A binder for this site has to satisfy two kinds of chemistry at once. The target, a cupin domain-containing protein from Kistimonas, presents strands and loops in which hydrophobic side chains lie among polar and charged ones. Covering hydrophobic surface is generally favorable, but a polar group that loses its water needs a new partner.

The target sequence is: MNYKVTIEKNTRIPYTDLLAFADNGIASSTLLKTDTAEVCVMTLDEGEEISEHAVPKEVLIQVFEGRIAFTIDGEILDIRPGEIVRMAPQAPHSLRALEPSRMMLSLLSV

The starting design is a minibinder of 74 residues: KLVWRLIEVDDNGEEFENPTVEDLDDEIFRLIWIDEDGEIRSAYISKEDVEYEYLEEGEMELTYNGYTYYLADF

The predicted pose of the binder on its target:
């Protein structure tokens, strides 16, 4: 059974402690992985971009810090801290960090 | 650029802990990882020095220095 958890149970953790920024780069770290779900955090330095692609998962994205211009199904969304967005399976998407940004992704198999 | 996050490592373990792989161009990956002290590190790695395969459903398998990483995009 594939089960991975990197985050301490029953513990308050500031989101800034989860993952540092990489200079001019994008970093990620898995918080929890089961057979049907993955939760990870990402840091994106200012100006970092991810090219258009699609994944076969339901995805929820929560922005903790920064500002992300997210293009999903051809629509541009300007996502700020405290906001979430849902991507349906196979939705083409790309993104650009308008400032140094931190977000959490929950990827769920359907 | 496309960005690949770690799903799993094989039974041989890992050289880089929790790597993120940036697919920069047809010649170069950039690996970004967390070292033993919790610090972010990175290195540019020639695609000539790795064995890699883009798999179905946004996944990739990458072997470098005898360590295999199973990766996915998002």
């Amino acid at each position: 059974m594939n089960y991975k958890v990197t985050i301490e149970k029953n513990t308050r953790i500031p989101y800034t402690d989860l993952l540092a920024f990489a200079d001019n780069g994008i970093a990620s770290s898995t918080l929890l992985k089961t057979d049907t779900a993955e939760v990870c955090v990402m840091t994106l330095d200012e100006g970092e971009e991810i090219s258009e692609h699609a994944v076969p998962k339901e995805v929820l994205i929560q922005v903790f810090e920064g500002r992300i211009a997210f293009t999903i199904d051809g629509e541009i969304l300007d996502i700020r801290p405290g906001e979430i967005v849902r991507m349906a399976p196979q939705a083409p998407h790309s993104l650009r960090a308008l400032e140094p940004s931190r977000m959490m992704l929950s990827l769920l198999s359907v | 650029k496309l960005v690949w996050r770690l799903i799993e490592v094989d039974d041989n373990g890992e050289e880089f802990e929790n790597p993120t792989v940036e697919d920069l161009d047809d010649e170069i990956f950039r690996l970004i990882w967390i070292d033993e002290d919790g610090e972010i590190r990175s290195a540019y790695i020639s695609k000539e020095d790795v064995e890699y395969e883009y798999l179905e459903e946004g996944e990739m398998e990458l072997t470098y220095n005898g360590y295999t990483y199973y990766l996915a995009d998002f």

Every structure and effect described here is computed, not measured. Each variant is made from the parent, meaning the best design so far, and is compared with it.

The first variant combines K1L, N18T and D73P, all in loops, and their predicted effect is to weaken binding. Leu1 keeps the backbone hydrogen bonding to the target's Ser51, but loses the lysine's salt bridge to Glu48 and its packing against Ile26. The binder's Leu2 and Ile7 also lose their contacts. The gains, including a hydrogen bond from Thr18 to target Lys4 and a contact from Pro73 to target Val55, apparently do not compensate. The parent stays.

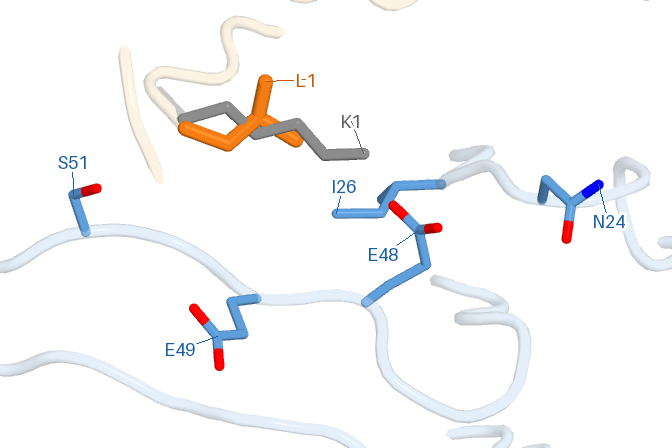
K1L is shown near target Ile26, Glu48 and Ser51, with the old side chain gray, the new one orange and target residues blue. The close-ups each come from a single predicted structure, whose polar contacts are dashed; the text follows the consensus of the predictions, so the two can differ.

If the binder undergoes D11S and N18D, the complex is expected to form far less readily, and no reliable bound structure emerges. In the parent, loop residue Asp11 has no steady partner, while Asn18 only grazes the target's Lys4, Ser28 and Ser29. A new charge at that edge might be costly to desolvate, but such sparse contacts do not explain the size of the loss.

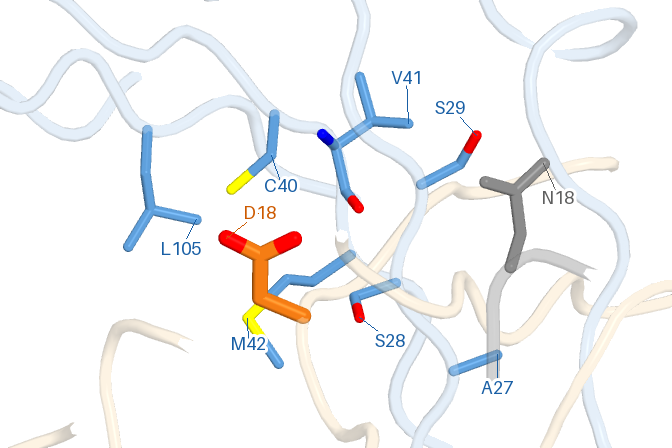
N18D, superimposed on the parent's pose, is shown near target Ala27, Ser28 and Ser29.

Assuming the binder acquires W4Y, the modelled complex is much less stable, and its arrangement is again uncertain. Trp4, in the binder's first strand, makes no lasting contact with the target. Its large ring may instead support the binder's own fold.

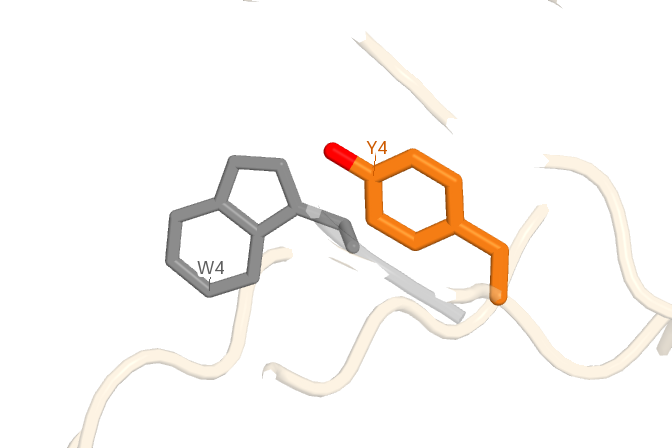
W4Y is laid onto the parent's pose, with no target residue near enough to draw.

What V3I, R5M and D73L do to predicted binding is strengthen it. In the first strand, Arg5 had paired with the target's Glu38 and touched Leu107. Met5 gives up the salt bridge and lays its flexible, nonpolar chain across target Ser28, Cys40, Met42, Leu105 and Leu107. Ile3 still meets target Ile26 and Ile50, and Leu73, in the terminal loop, still meets target His53. Elsewhere, the binder's Leu6 and Glu14 engage target Lys4, and its Phe74 reaches target Leu95. Broader hydrophobic packing is a plausible cause, though no single mutation can be credited. All three are carried into the new parent.

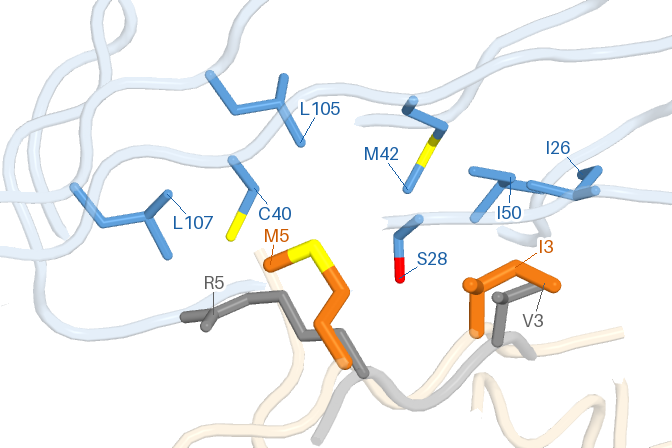
R5M and V3I are shown among target Ile26, Cys40, Met42, Ile50, Leu105 and Leu107.

With V9L, E22T and F74L, the complex is predicted to form much less readily. The parent's C-terminal Phe74 sits in a hydrophobic pocket made by the target's Met42, Ile50, Leu95, Met103, Leu105 and Leu107, of which leucine retains only Met42. In the second strand, Thr22 loses the hydrogen bond that Glu22 made to the backbone of target Ile26. Binder position 9 has little contact either way, so the other two mutations are the likelier causes.

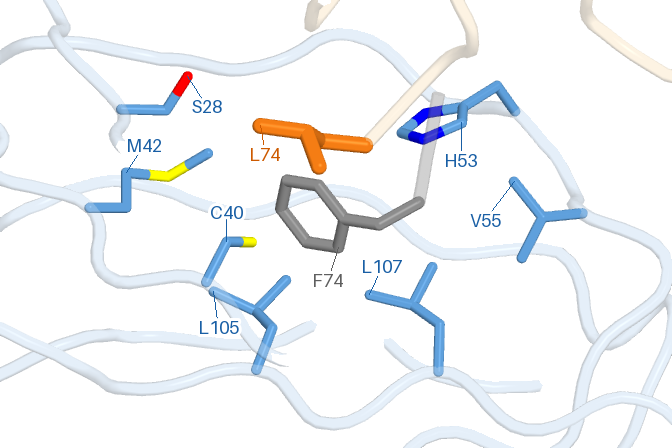
F74L is shown with target Met42, His53, Leu105 and Leu107.

Given M5W and T20Q, the computed complex is far less stable and has no dependable geometry. Tryptophan may be too bulky for the space that Met5 occupies. Thr20, in the binder's second strand, rests on target Ala27 and hydrogen bonds to both the backbone and side chain of Ser28, a close fit that the longer glutamine may not reproduce.

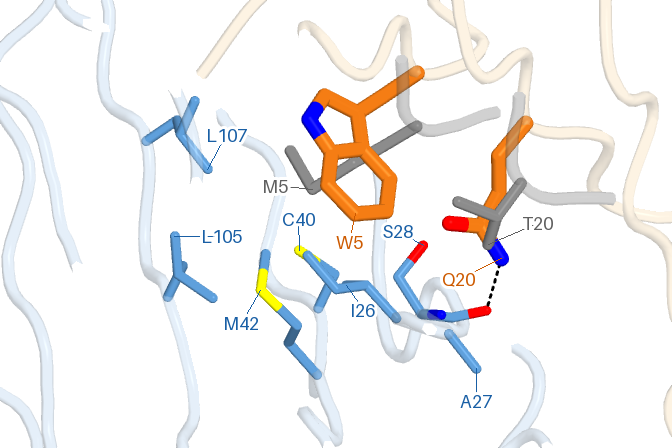
M5W and T20Q are shown with target Ala27, Ser28, Cys40, Met42 and Leu107.

The expected effect of L2E, E22L and I32N is to weaken binding greatly. Glu2 abandons the first strand's packing against target Ser51 and His53, and the side chain of Leu22 cannot hydrogen bond to the backbone of target Ile26. Asn32, in the third strand, does bond to that backbone, but gives up the isoleucine's contact with target Ala22. Each mutation swaps polar and nonpolar character, which seems to suit these surfaces poorly overall.

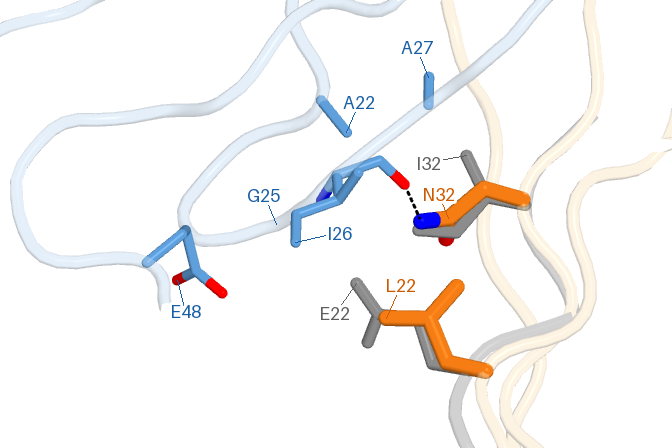
I32N and E22L are shown beside target Ala22, Gly25, Ile26 and Glu48.

If the binder takes on K1R and F74N, the complex is predicted to form far less readily, with no trustworthy placement of the binder. Arginine preserves the charge with which Lys1 pairs to target Glu48. Asparagine, however, offers a small polar amide to the hydrophobic pocket, which makes F74N the stronger suspect.

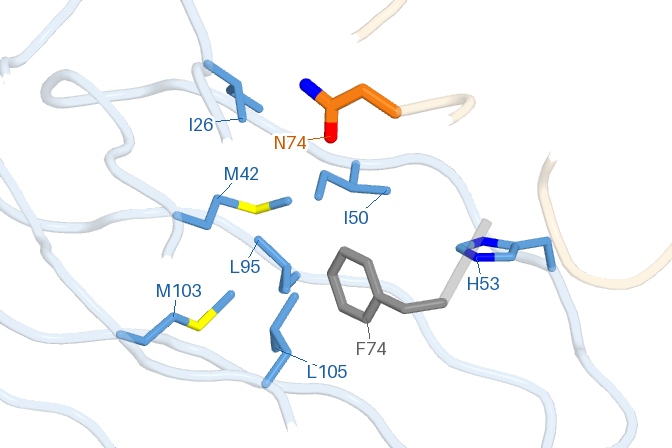
F74N, overlaid on the parent's pose, is shown among target Met42, Ile50, Leu95, Met103 and Leu105.

Once the binder acquires I32L and F74L, the modelled complex is less stable. Leu32 only brushes target Ala22, against which isoleucine had packed. Leu74 reaches just Met42 and Leu105 of the target pocket, and the binder's Met5 loses target Leu105. Both mutations preserve hydrophobicity, suggesting that shape and size matter as well.

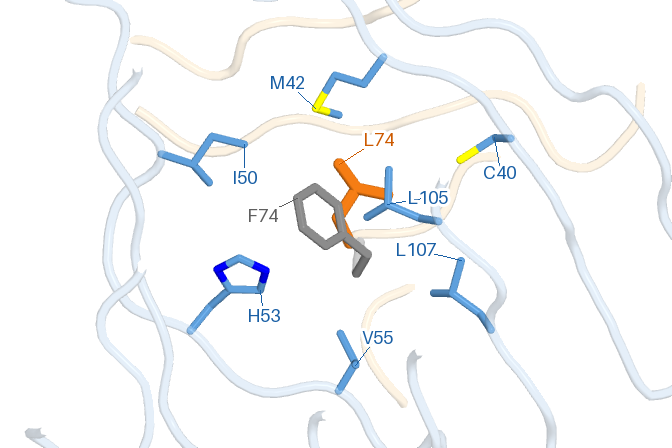
F74L is shown near target Met42, Ile50, His53 and Leu105.

What N18L does to computed binding is weaken it. Leucine settles against target Thr30, where asparagine had only skimmed the neighboring polar residues, while the binder's Leu6 and Glu14 let go of target Lys4. This edge of serines, threonines and lysine probably suits a neutral amide better than a hydrocarbon.

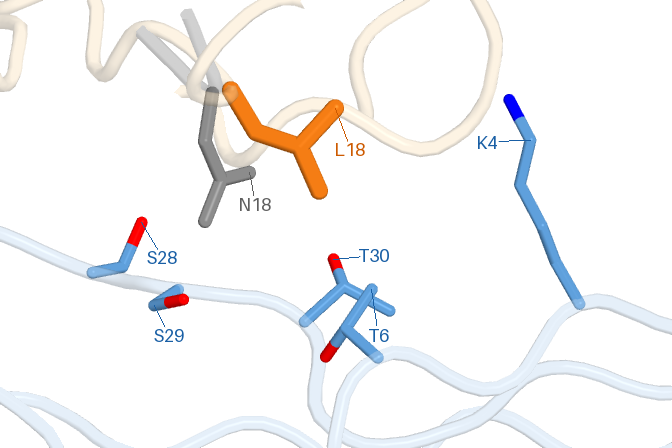
N18L is shown with target Lys4, Thr6, Ser28, Ser29 and Thr30.

With F74D alone, the complex is expected to form much less readily, and the binder cannot be placed with confidence. Aspartate removes the ring that packed in the target pocket. It would also have to shed water to bury its charge among methionines and leucines, a likely second penalty.

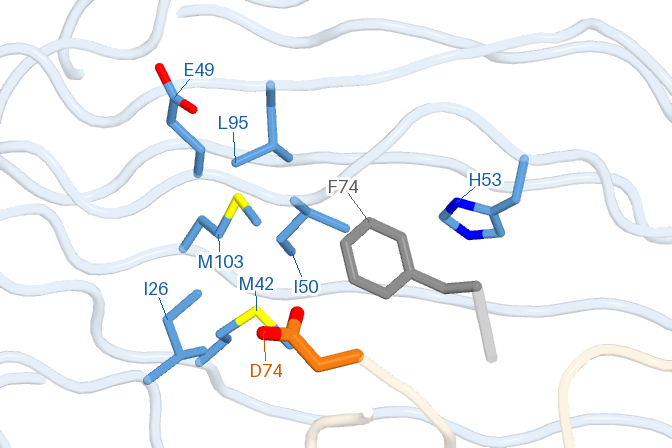
F74D, laid onto the parent's pose, is shown with target Met42, Ile50, Leu95 and Met103.

Assuming the binder acquires M5Q and E22A, the predicted complex is less stable. Glutamine is about as long as methionine but polar, and it makes only glancing contact with target Ser28, Glu38 and Cys40. Ala22 removes a possible repulsion from target Glu48, but also the hydrogen bond to the Ile26 backbone. Either mutation could account for the decline.

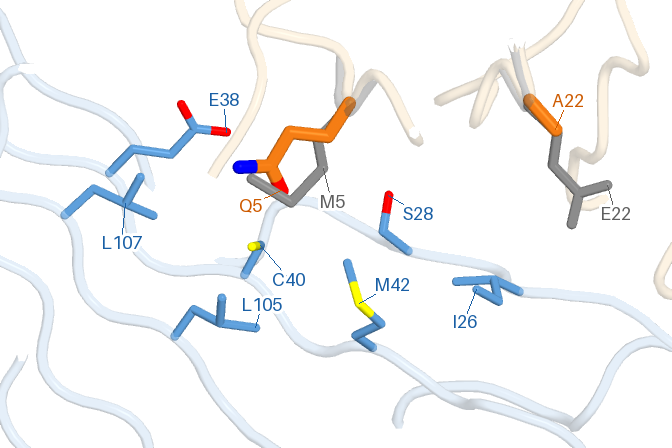
M5Q and E22A are shown with target Ile26, Ser28, Glu38 and Cys40.

Together, N18L, E22Q and E57Y are predicted to weaken binding sharply. Leu18 now lies against target Lys4, which loses its contacts with the binder's Leu6 and Glu14. Gln22 fails to keep the bond to the backbone of target Ile26, hinting that a carboxylate is the better acceptor there. In a binder loop, Tyr57 rests on target Pro56 as glutamate did.

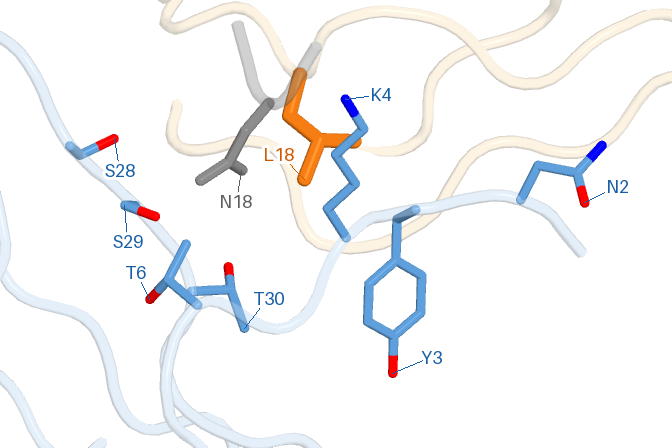
N18L is shown near target Asn2, Lys4, Ser29 and Thr30.

If the binder undergoes D11Q, the modelled complex forms about as readily as before, and the parent is kept. This loop position loses only a faint contact with target Asn2. The binder's Leu6 and Glu14 again release target Lys4, so those contacts are unlikely to explain the earlier declines by themselves.

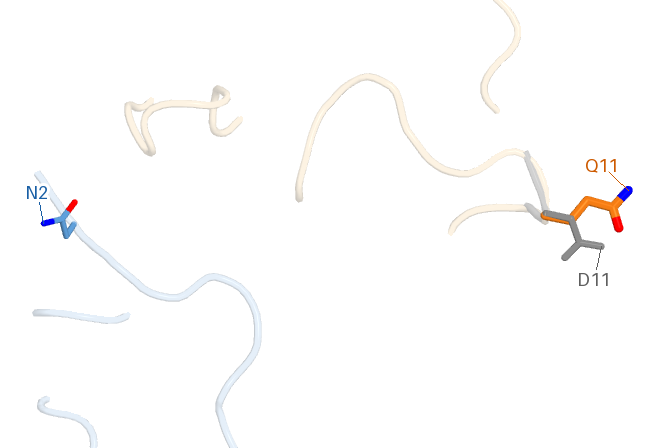
D11Q is shown beside target Asn2.

With I7R, I40V and F74Y, the complex is expected to be far less stable. Tyr74 keeps some pocket contacts but leaves the target's Met42, Met103 and Leu107 and meets His53 and His93, perhaps because its hydroxyl needs polar company. Arg7, in the first strand, still touches target Lys33 but brings positive charge near Lys57. Val40, in the fourth strand, preserves the contacts with target Ala20 and Ala22.

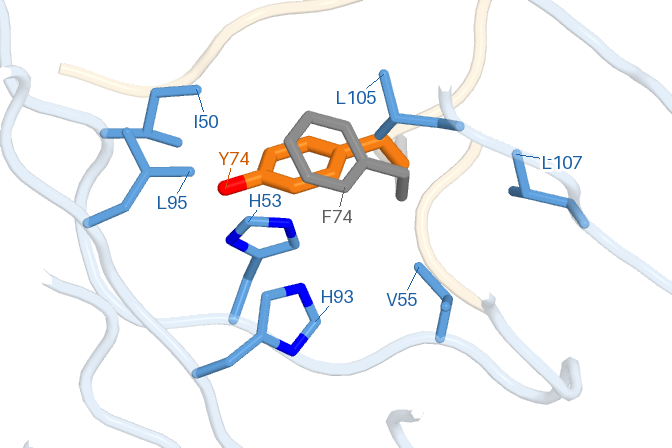
F74Y is shown among target Ile50, His53, His93, Leu95 and Leu105.

What F74L alone does to predicted binding is weaken it greatly. Leucine holds on to target Met42 and Leu105 but loses Ile50, Leu95, Met103 and Leu107, and the binder's Met5 loses some packing too. An added backbone hydrogen bond to target His53 does not make up for this. A smaller aliphatic side chain apparently cannot fill the pocket as the ring does, though the contacts do not explain why the loss was milder alongside I32L.

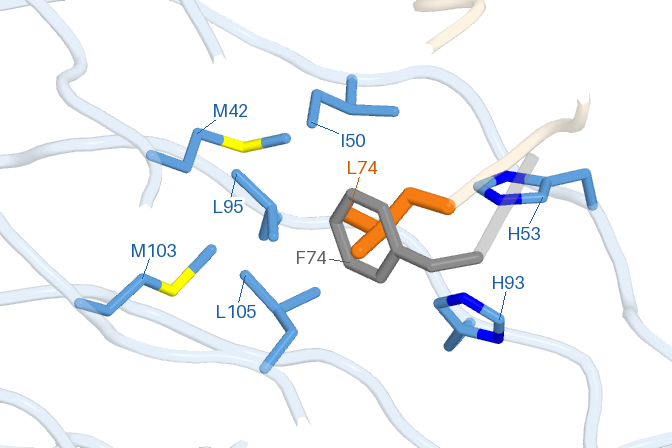
F74L is shown with target Met42, Ile50, His53, His93, Leu95 and Leu105.

If the binder undergoes I3V, restoring the starting residue, the complex is predicted to form more readily, and this variant becomes the parent. Both side chains touch target Ile26 and Ile50, so the contacts offer no clear reason, although valine may fit with less crowding. The earlier gain therefore probably came from R5M, D73L or both, with V3I as a passenger.

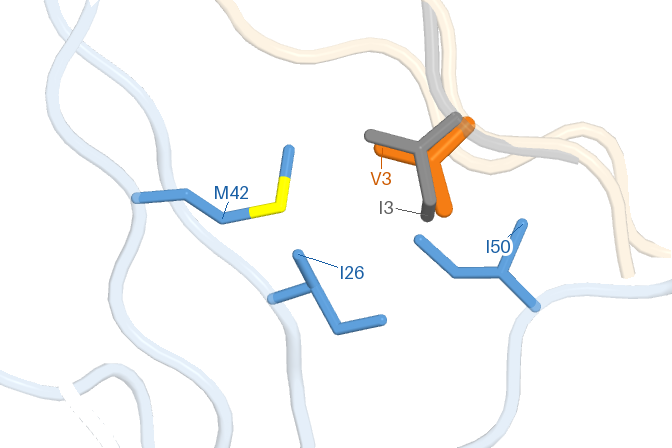
I3V is shown with target Ile26, Met42 and Ile50.

Assuming the binder acquires M5R and P19L, the computed complex is more stable, and both mutations are kept. Arg5 recovers the salt bridge to target Glu38, while its long chain covers Ser28, Cys40, Met42 and Leu107, most of the surface that methionine used. The binder's Glu14 regains its salt bridge with target Lys4, though Phe74 loses target Leu107. Binder position 19 has no steady contact before or after, so any contribution from it is presumably indirect, perhaps through a freer backbone.

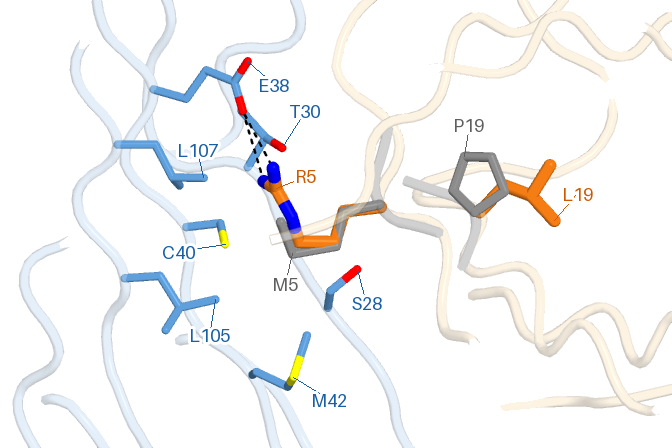
M5R and P19L are shown with target Ser28, Glu38, Cys40, Met42 and Leu107.

That variant is the best design overall: KLVWRLIEVDDNGEEFENLTVEDLDDEIFRLIWIDEDGEIRSAYISKEDVEYEYLEEGEMELTYNGYTYYLALF

Its interface is modelled with confidence, and its predicted binding is far better than that of the starting design. Because positions 3 and 5 have reverted, it differs from the start only by P19L and D73L, neither of which was tried alone.

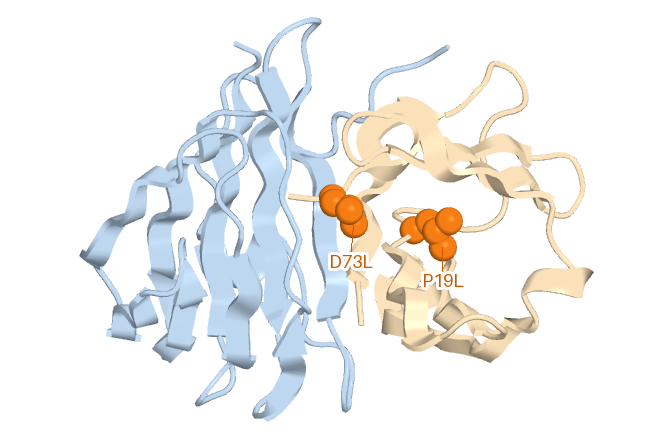
The whole final complex is shown with the target pale blue, the binder pale orange and the side chains that differ from the start as orange spheres.

Above all, the predictions favor phenylalanine at binder position 74, in the pocket lined by the target's Met42, Ile50, Phe70, Leu95, Met103 and Leu105. In the first strand they favor a compact valine at position 3 and a long, flexible side chain at position 5, either methionine or an arginine that can both pack and reach target Glu38. Trp4 is preferred to tyrosine despite its lack of contacts, and Asn18 to leucine on the polar edge, where it ends up hydrogen bonded to target Ser29.

With less certainty, because the mutations came in groups, they favor leucines at binder positions 19 and 73, Lys1 paired with target Glu48, nonpolar Leu2 and Ile32, and Thr20 and Glu22 bonded to the target backbone at Ser28 and Ile26. The changes to avoid are a smaller or more polar residue at position 74 and, probably, a bulky ring or an amide at position 5 and any loss of those hydrogen bonds to the target backbone.